A histidine marked out this site on cytochrome c from Hyphomicrobiales: the one ending the CXXCH motif, through which such proteins hold heme. The binder was a nanobody of 113 residues.

Target sequence: MKRTLFVAGLVAFGVTAAIAQSNKVEQRQALMKEMGAQSRTLGGMLRGQAPFDAAQVQAGLKVFAENAQKAGPLFTEDTKGAEKTAALPALWDSKAQFDSILAKFGQDAQAAMASIKDEATMKAELPKVLQNCGTCHQTFRKS

Starting nanobody: DVQLQASGGGSVQAGGSLRLSCVASQNVEDFMELGWYRQVPGSQRERVALIVYERKKYAGSVEGRFTISRDNAKNSIYLQMNNLKPEDSAVYYCRAYDFRFYWGQGTQVTVSS

Computed backbone of the complex, before any changes:
């Protein structure tokens, strides 16, 4: 008699699966947006606008490490000329350099998960992780 | 829109000093990165000094001679350049970054032998 609960569960699952199946350009932009949101949250702590929160720092670093690993394979040659892409053609001209910077970003995020224990270690280590954003964007992202 | 106004360039003999200034139209503490770049004609802009929140980094060729600093009350960043060499001659640009790049206009530094 309560069949609506079963149907509602299937609809919610189907919607999340369909969003996860978006094209490569939209998928990497979603990964970048998620990392940007984490960067702003962590930046607020570094600026003293929010109190240090170890759980939020760990969560943000985990997003950086995971999304760096997921993003690289989404920059395929067939997306180089995509209308919606924020990536410069230089990314594909120097793919090895791009991949190296992205790998370092992920590695720096993982190392920071181990080294950041408190506000002092966050202030010492987190800026190194965040510097990777500008390093990559300077060369490979449209202004 | 963010405006950056660079100044303080000029001519100086080798071994001399200059201090570059860059005034922002909004709080410099709001940016993720603040930096100084330089460009010689025919070359790409190269990073000279960078502040990422409180962390400072320098190009190897200027480390120990140049100091980047920030004054939040004056919405300014500075580049103190000591022991200048002819190879430091370039147009110097300040930059701010918070997922968008903002550039100042250049200020010429000329170091004579």
């Amino acid at each position: 008699m309560k069949r609506t609960l079963f149907v509602a569960g299937l609809v919610a699952f189907g919607v999340t699966a369909a969003i996860a199946q978006s094209n490569k350009v939209e998928q990497r932009q979603a990964l970048m947006k998620e990392m940007g949101a984490q960067s702003r949250t962590l930046g607020g702590m570094l600026r003293g606008q929010a109190p240090f929160d170890a759980a939020q720092v760990q969560a943000g670093l985990k997003v950086f490490a995971e999304n760096a690993q997921k993003a690289g394979p989404l920059f395929t040659e067939d997306t180089k000329g995509a209308e919606k892409t924020a990536a410069l053609p230089a990314l594909w001209d120097s793919k090895a350099q791009f991949d190296s910077i992205l790998a370092k970003f992920g590695q720096d995020a993982q190392a920071a998960m181990a080294s950041i224990k408190d506000e002092a270690t966050m202030k010492a280590e987190l800026p190194k992780v965040l510097q990777n954003c500008g390093t990559c964007h300077q060369t490979f992202r449209k202004s | 829109d963010v405006q950056l106004q660079a100044s303080g360039g000029g001519s100086v003999q080798a071994g001399g000093s200059l201090r570059l200034s860059c005034v922002a139209s909004q709080n410099v503490e709001d940016f993720m990165e603040l930096g100084w770049y330089r460009q010689v004609p025919g070359s790409q802009r190269e990073r000279v000094a960078l502040i990422v929140y409180e962390r400072k980094k320098y190009a190897g060729s200027v480390e120990g001679r140049f100091t980047i600093s920030r004054d939040n009350a004056k919405n300014s960043i500075y580049l103190q350049m000591n022991n200048l060499k002819p190879e430091d001659s370039a147009v110097y640009y300040c930059r701010a970054y918070d997922f968008r790049f903002y550039w100042g206009q250049g200020t010429q530094v000329t170091v004579s032998s």

Every structure and every shift in binding described here came from computation, and none was checked by measurement. Numbering ran sequentially along each chain, without an antibody scheme. Each variant was built on and compared with the reference, the best design up to that point.

## Variant 1: F99G

In the binder's CDR3, F99 lay against target G36, S39 and H137, and its backbone hydrogen-bonded to target R141. Taken on its own, F99G appeared to disfavor predicted binding strongly, and the starting design remained the reference. The complex could not be modelled reliably. In this background, losing the ring or loosening the loop may have been responsible.

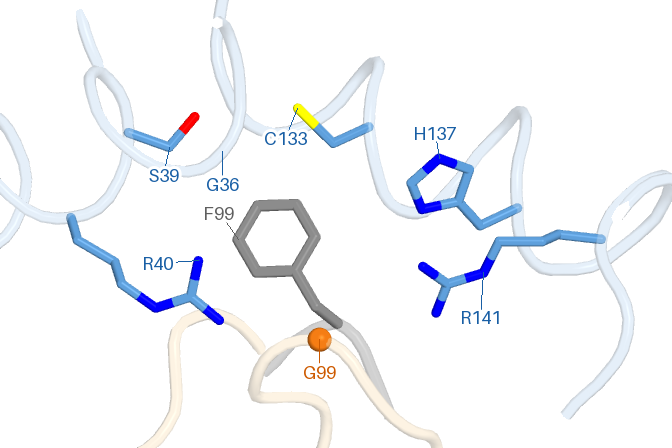
F99G overlaid on the reference pose, with the old side chain gray, the new residue orange and target residues, including G36, S39 and H137, blue. Throughout, dashed lines are the polar contacts of just the one model drawn; only those that persist from model to model count as bonds in the text.

## Variant 2: F99D

Aspartate replaced the same ring beside target G36, S39 and H137. Under F99D, predicted affinity went down, and the substitution was dropped. D99 only grazed target R40 and R141, and the backbone hydrogen bond disappeared. Nearby positive charge evidently did not compensate for the lost contacts.

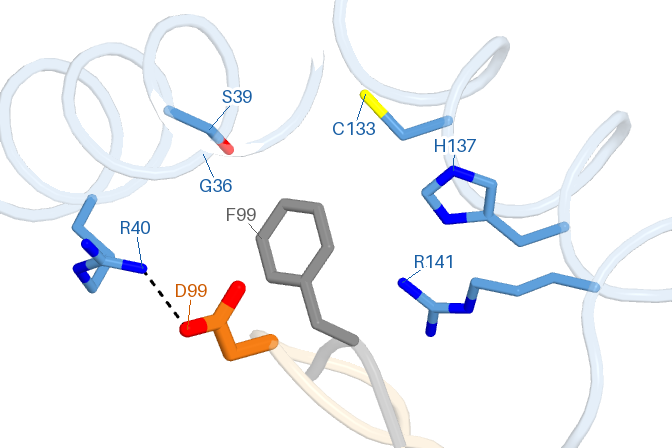
F99D near target S39, R40 and R141.

## Variant 3: F99W

Tryptophan offered a larger ring where F99 met target G36, S39 and H137. Our calculations indicated that F99W was roughly neutral toward complex formation, so the reference stood. W99 kept the old contacts and reached target C133, while binder M32 lost target L130. The gain and loss may have cancelled.

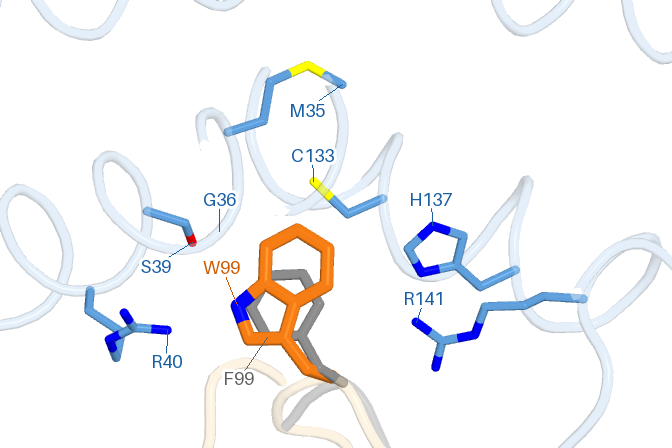
F99W among target G36, S39, C133 and H137.

## Variant 4: V52L/Y53L/R55S

In CDR2, V52 touched target P127 and Q131, Y53 covered G43, L46, R47 and L130, and R55 rested against P127 and the like-charged K128. Taken together, V52L/Y53L/R55S appeared to disfavor computed binding heavily and was set aside. No dependable arrangement emerged. Reshaping so much of the loop probably spoiled its fit, though no single substitution could be blamed.

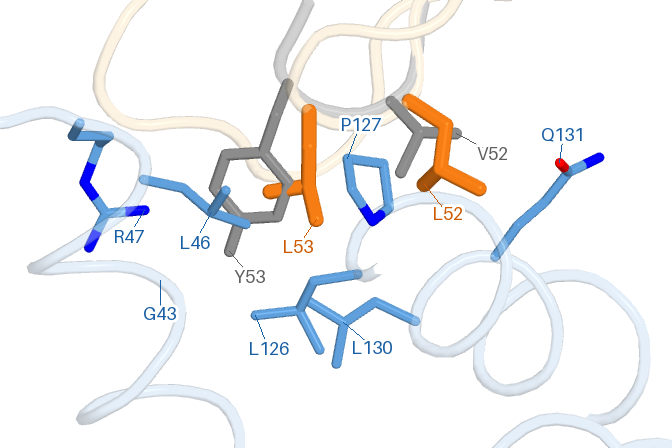
V52L and Y53L overlaid on the reference pose, near target L46, R47, P127 and Q131.

## Variant 5: E29W

Binder E29, in CDR1, made only glancing contact with target R47. Under E29W, predicted affinity went up, and this variant became the reference. W29 lay against that arginine and hydrogen-bonded to its backbone. Binder Y53 also gained a hydrogen bond to it while leaving target L130, and binder R55 no longer brought its charge close to target K128. An indole offers both a broad face and an NH donor, which plausibly suited the arginine better than a loosely placed acid.

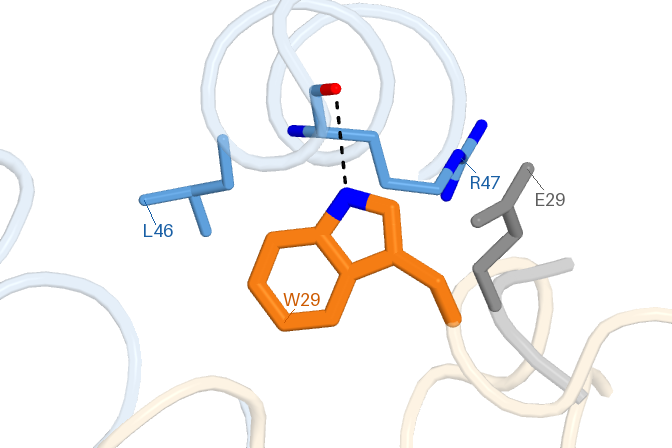
E29W beside target L46 and R47.

## Variant 6: M32E

Binder M32, also in CDR1, sat against target L130 and C133. Our calculations indicated that M32E strongly disfavored complex formation, and methionine was kept. E32 hydrogen-bonded to target S39 instead. Contacts appeared elsewhere, including a hydrogen bond from binder Y37 to target Q138, but the likely cost of a charge beside a nonpolar patch seemed to outweigh them.

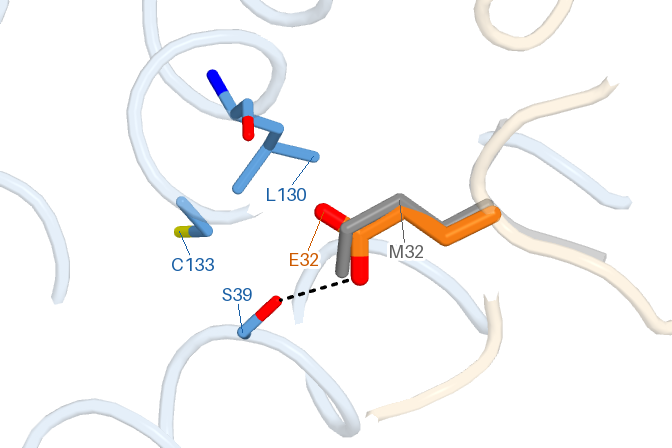
M32E near target S39, L130 and C133.

## Variant 7: Y53R

Binder Y53 now touched target L46, R47 and P127 and hydrogen-bonded to that arginine. Taken on its own, Y53R appeared to disfavor predicted binding severely and was discarded. The binder had no credible placement. Arginine probably fitted the leucine and proline poorly, and it may have been repelled by target R47.

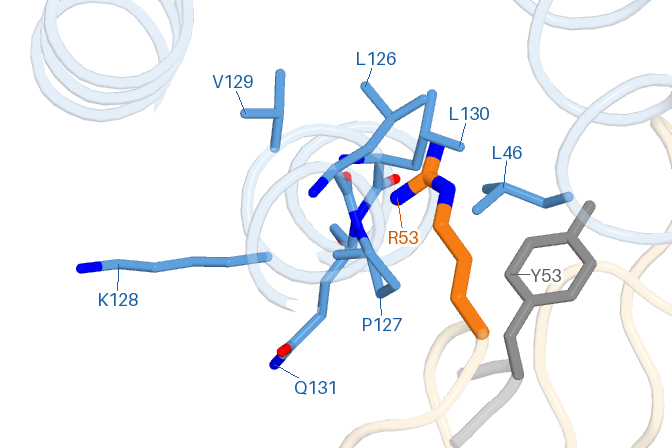
Y53R overlaid on the reference pose, near target L46, P127 and L130.

## Variant 8: D30F

Binder D30, in CDR1, merely brushed target R47 and Q49. Under D30F, predicted affinity fell steeply, leaving the reference unchanged. The modelled complex was too uncertain to interpret, and the aspartate's faint contacts did not explain so large a loss.

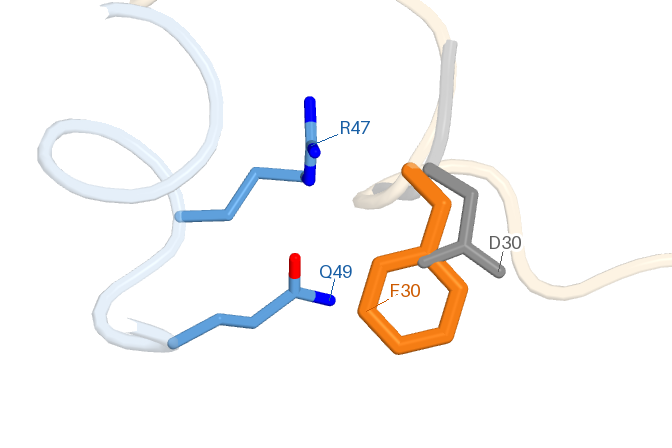
D30F overlaid on the reference pose, beside target R47 and Q49.

## Variant 9: D30G

Glycine removed the same side chain from the edge of target R47 and Q49. Our calculations indicated that D30G greatly disfavored complex formation, and D30 stayed. Again no trustworthy pose resulted. Since both adding and removing bulk hurt, the aspartate may have shaped CDR1 or supplied useful charge near the arginine.

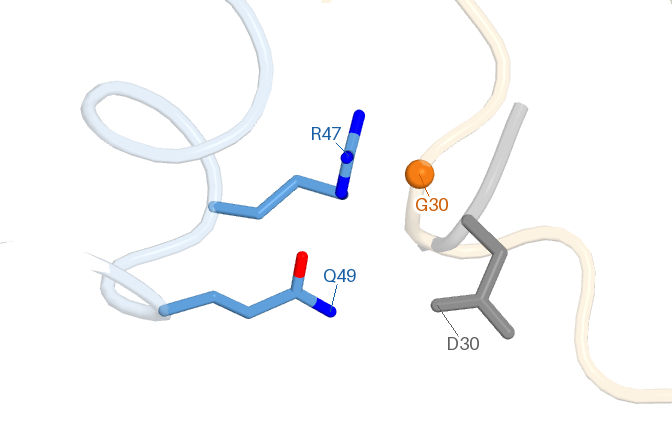
D30G overlaid on the reference pose, beside target R47 and Q49.

## Variant 10: W29D

Binder W29 rested on target R47 and hydrogen-bonded to its backbone. Taken on its own, W29D appeared to disfavor computed binding, so tryptophan was retained. D29 formed a hydrogen bond to the arginine through its own backbone but lost the packing, and binder Y53 lost its hydrogen bond there. As with the original glutamate, opposite charge seemed worth less than an aromatic face.

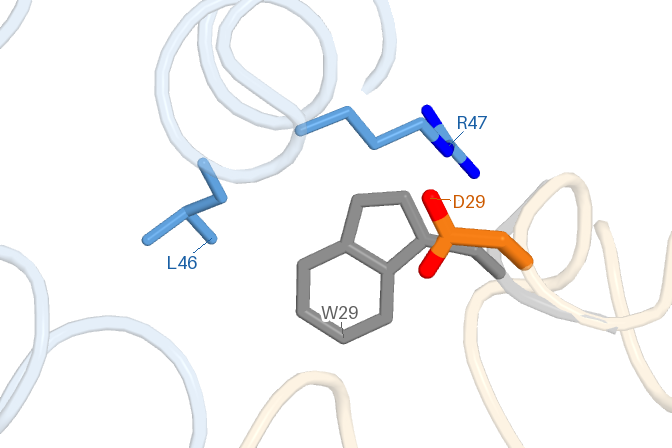
W29D beside target L46 and R47.

## Variant 11: Y53R/F99Y/F101M

Binder Y53 engaged target L46, R47 and P127, F99 met G36, S39 and R141, and F101 lay on H137 and Q138. Under Y53R/F99Y/F101M, predicted affinity dropped sharply, and none of the substitutions was kept. The binding geometry was unresolved. Y53R had done similar damage alone and could have accounted for this, leaving the other two unjudged.

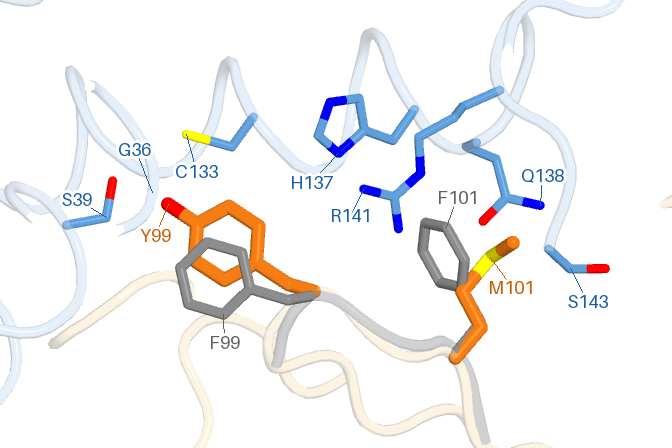
F99Y and F101M overlaid on the reference pose, near target S39, H137, Q138 and R141.

## Variant 12: R55Y

Binder R55 lay along target P127 and K128 and, in this reference, hydrogen-bonded to Q131. Our calculations indicated that R55Y favored complex formation, and it joined E29W in the new reference. Y55 kept the proline and lysine contacts without the hydrogen bond. Binder Y37 gained a hydrogen bond to target Q138, while binder L50 left target Q131. A neutral ring probably suited the proline and the lysine's aliphatic stem better than another positive side chain.

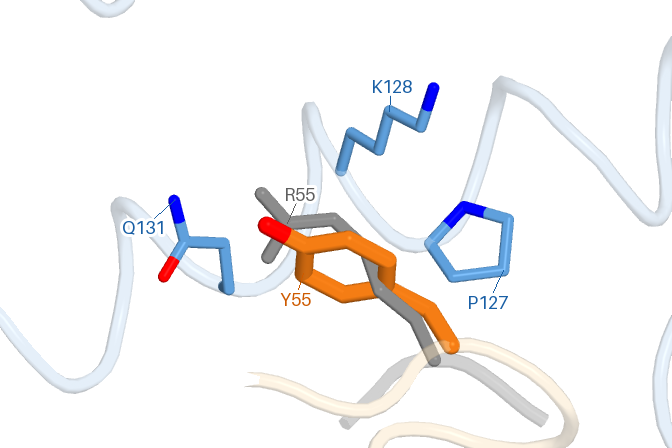
R55Y against target P127, K128 and Q131.

## Variant 13: Y97L

Binder Y97, in CDR3, covered target C133 and G134 and hydrogen-bonded to H137. Taken on its own, Y97L appeared to disfavor predicted binding by a wide margin and was not adopted. L97 retained only the cysteine contact. The position seemed to need both a flat ring over the glycine and a hydroxyl for the histidine.

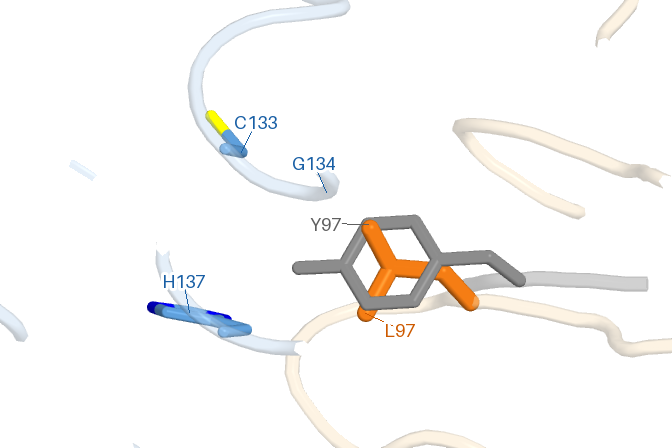
Y97L beside target C133, G134 and H137.

## Variant 14: M32Q/E54D/F99G

Binder M32 by now only skimmed target S39, L130 and C133, and E54 had no consistent partner. F99 touched target G36, S39 and R40, with its backbone bonded to R141. Under M32Q/E54D/F99G, predicted affinity rose, and all three substitutions entered the reference.

Q32 rested against target L130 and hydrogen-bonded to its backbone, D54 still had no regular contact, and G99 kept the backbone bond to target R141. Binder E33 newly met target Q131 and hydrogen-bonded to the backbone of G134, while the binder's own R47 bonded to target T135. F99G alone had been very damaging in the starting design, so its effect evidently depended on context. Neutral glutamine may have anchored CDR1 where glutamate could not, but no substitution could be credited separately.

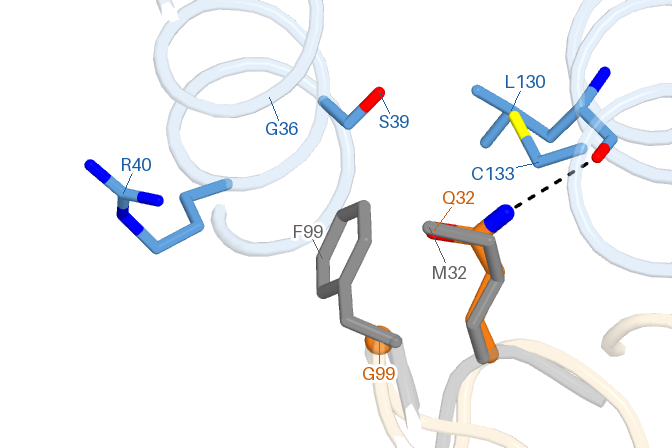
M32Q and F99G near target G36, S39, R40, L130 and C133.

## Variant 15: W29D

In the updated reference, binder W29 still lay on target R47 and bonded to its backbone. Our calculations indicated that W29D disfavored complex formation here too, and W29 stayed. D29 scarcely reached the arginine. Binder Y53 gained target G43 and L130, but binder Q32 lost its packing against L130, and binder E33 and Y55 lost theirs against Q131. The tryptophan may therefore have helped seat the wider interface.

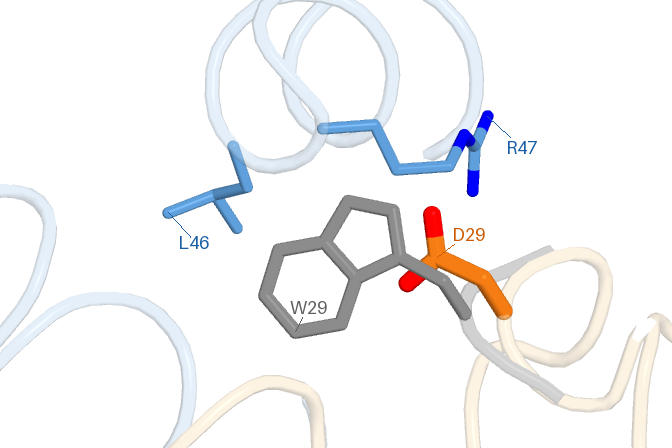
W29D near target L46 and R47.

## Variant 16: W29E/Q32F/E33Q

Binder W29 held target R47, Q32 held L130, and E33 engaged Q131 and the G134 backbone. Taken together, W29E/Q32F/E33Q appeared to disfavor predicted binding strongly and was not carried forward. E29 grazed target R47, F32 grazed target R40 and R47, and Q33 bonded to the backbone of target L130 and Q131. In the framework, binder Y37 and W103 lost packing against target Q138, and binder R47 lost target T135. The binder seemed to have shifted, with the individual causes inseparable.

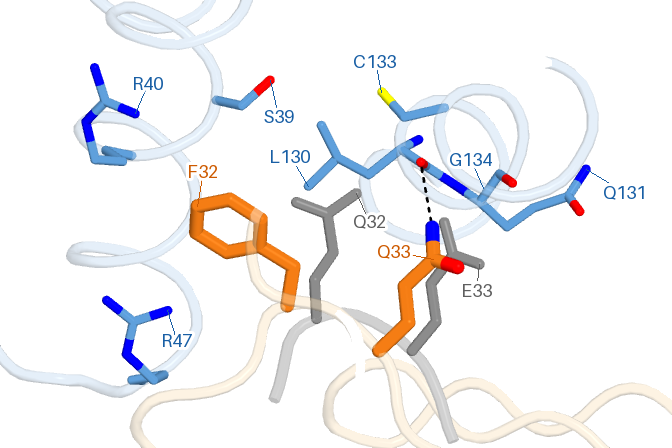
Q32F and E33Q among target R40, R47, L130, Q131 and G134.

## Variant 17: D30F/E33G/Y55I

Binder D30 lightly touched target R47 and Q49, E33 met Q131 and G134, and Y55 covered P127, K128 and Q131. Under D30F/E33G/Y55I, predicted affinity declined drastically, and the reference held. No reliable complex was obtained. D30F had already been very costly alone, so the effects of the other two remained unknown.

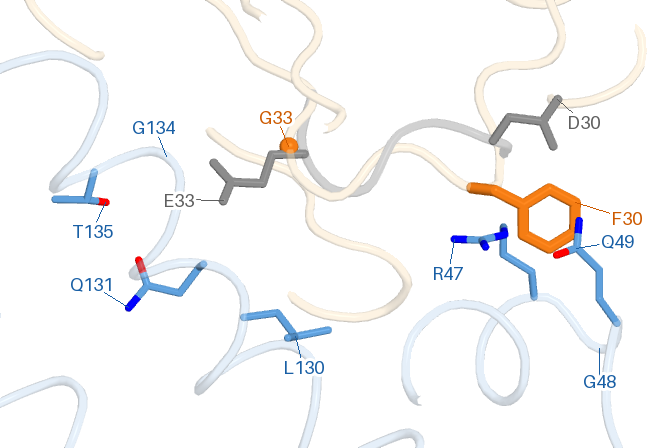
D30F and E33G overlaid on the reference pose, near target R47, Q49, Q131 and G134.

## What the predictions favored

The best design was variant 14, carrying E29W/M32Q/E54D/R55Y/F99G. Its interface was modelled with confidence, and its predicted binding far exceeded that of the start.

Final nanobody: DVQLQASGGGSVQAGGSLRLSCVASQNVWDFQELGWYRQVPGSQRERVALIVYDYKKYAGSVEGRFTISRDNAKNSIYLQMNNLKPEDSAVYYCRAYDGRFYWGQGTQVTVSS

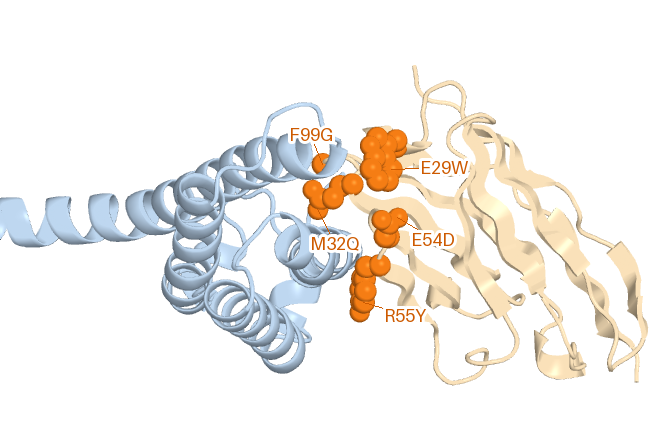
The final complex, with the target pale blue, the binder pale orange and the side chains that differ from the start as orange spheres.

The predictions favored aromatic side chains on the binder: W29 and Y53 around target R47, Y55 over target P127 and K128, and Y97 across target C133 and G134, bonded to H137. They also favored keeping binder D30, despite its sparse contacts.

Polar groups completed the modelled interface, with binder Q32 and E33 bonded to the target backbone at L130 and G134, although neither was tested alone. Binder Y37, R95, F101 and W103 gathered around target Q138, binder R47 held target T135, and binder V52 met target P127 and Q131. Position 99 contributed a backbone bond to target R141; a ring suited it initially, and glycine was favored only alongside other substitutions.

The predictions argued against acids at binder positions 29, 32 and 99, arginine at 53 or 55, and leucine at 97. Despite the target's exposed arginines and lysine, they generally favored close packing and well-placed hydrogen bonds over added negative charge.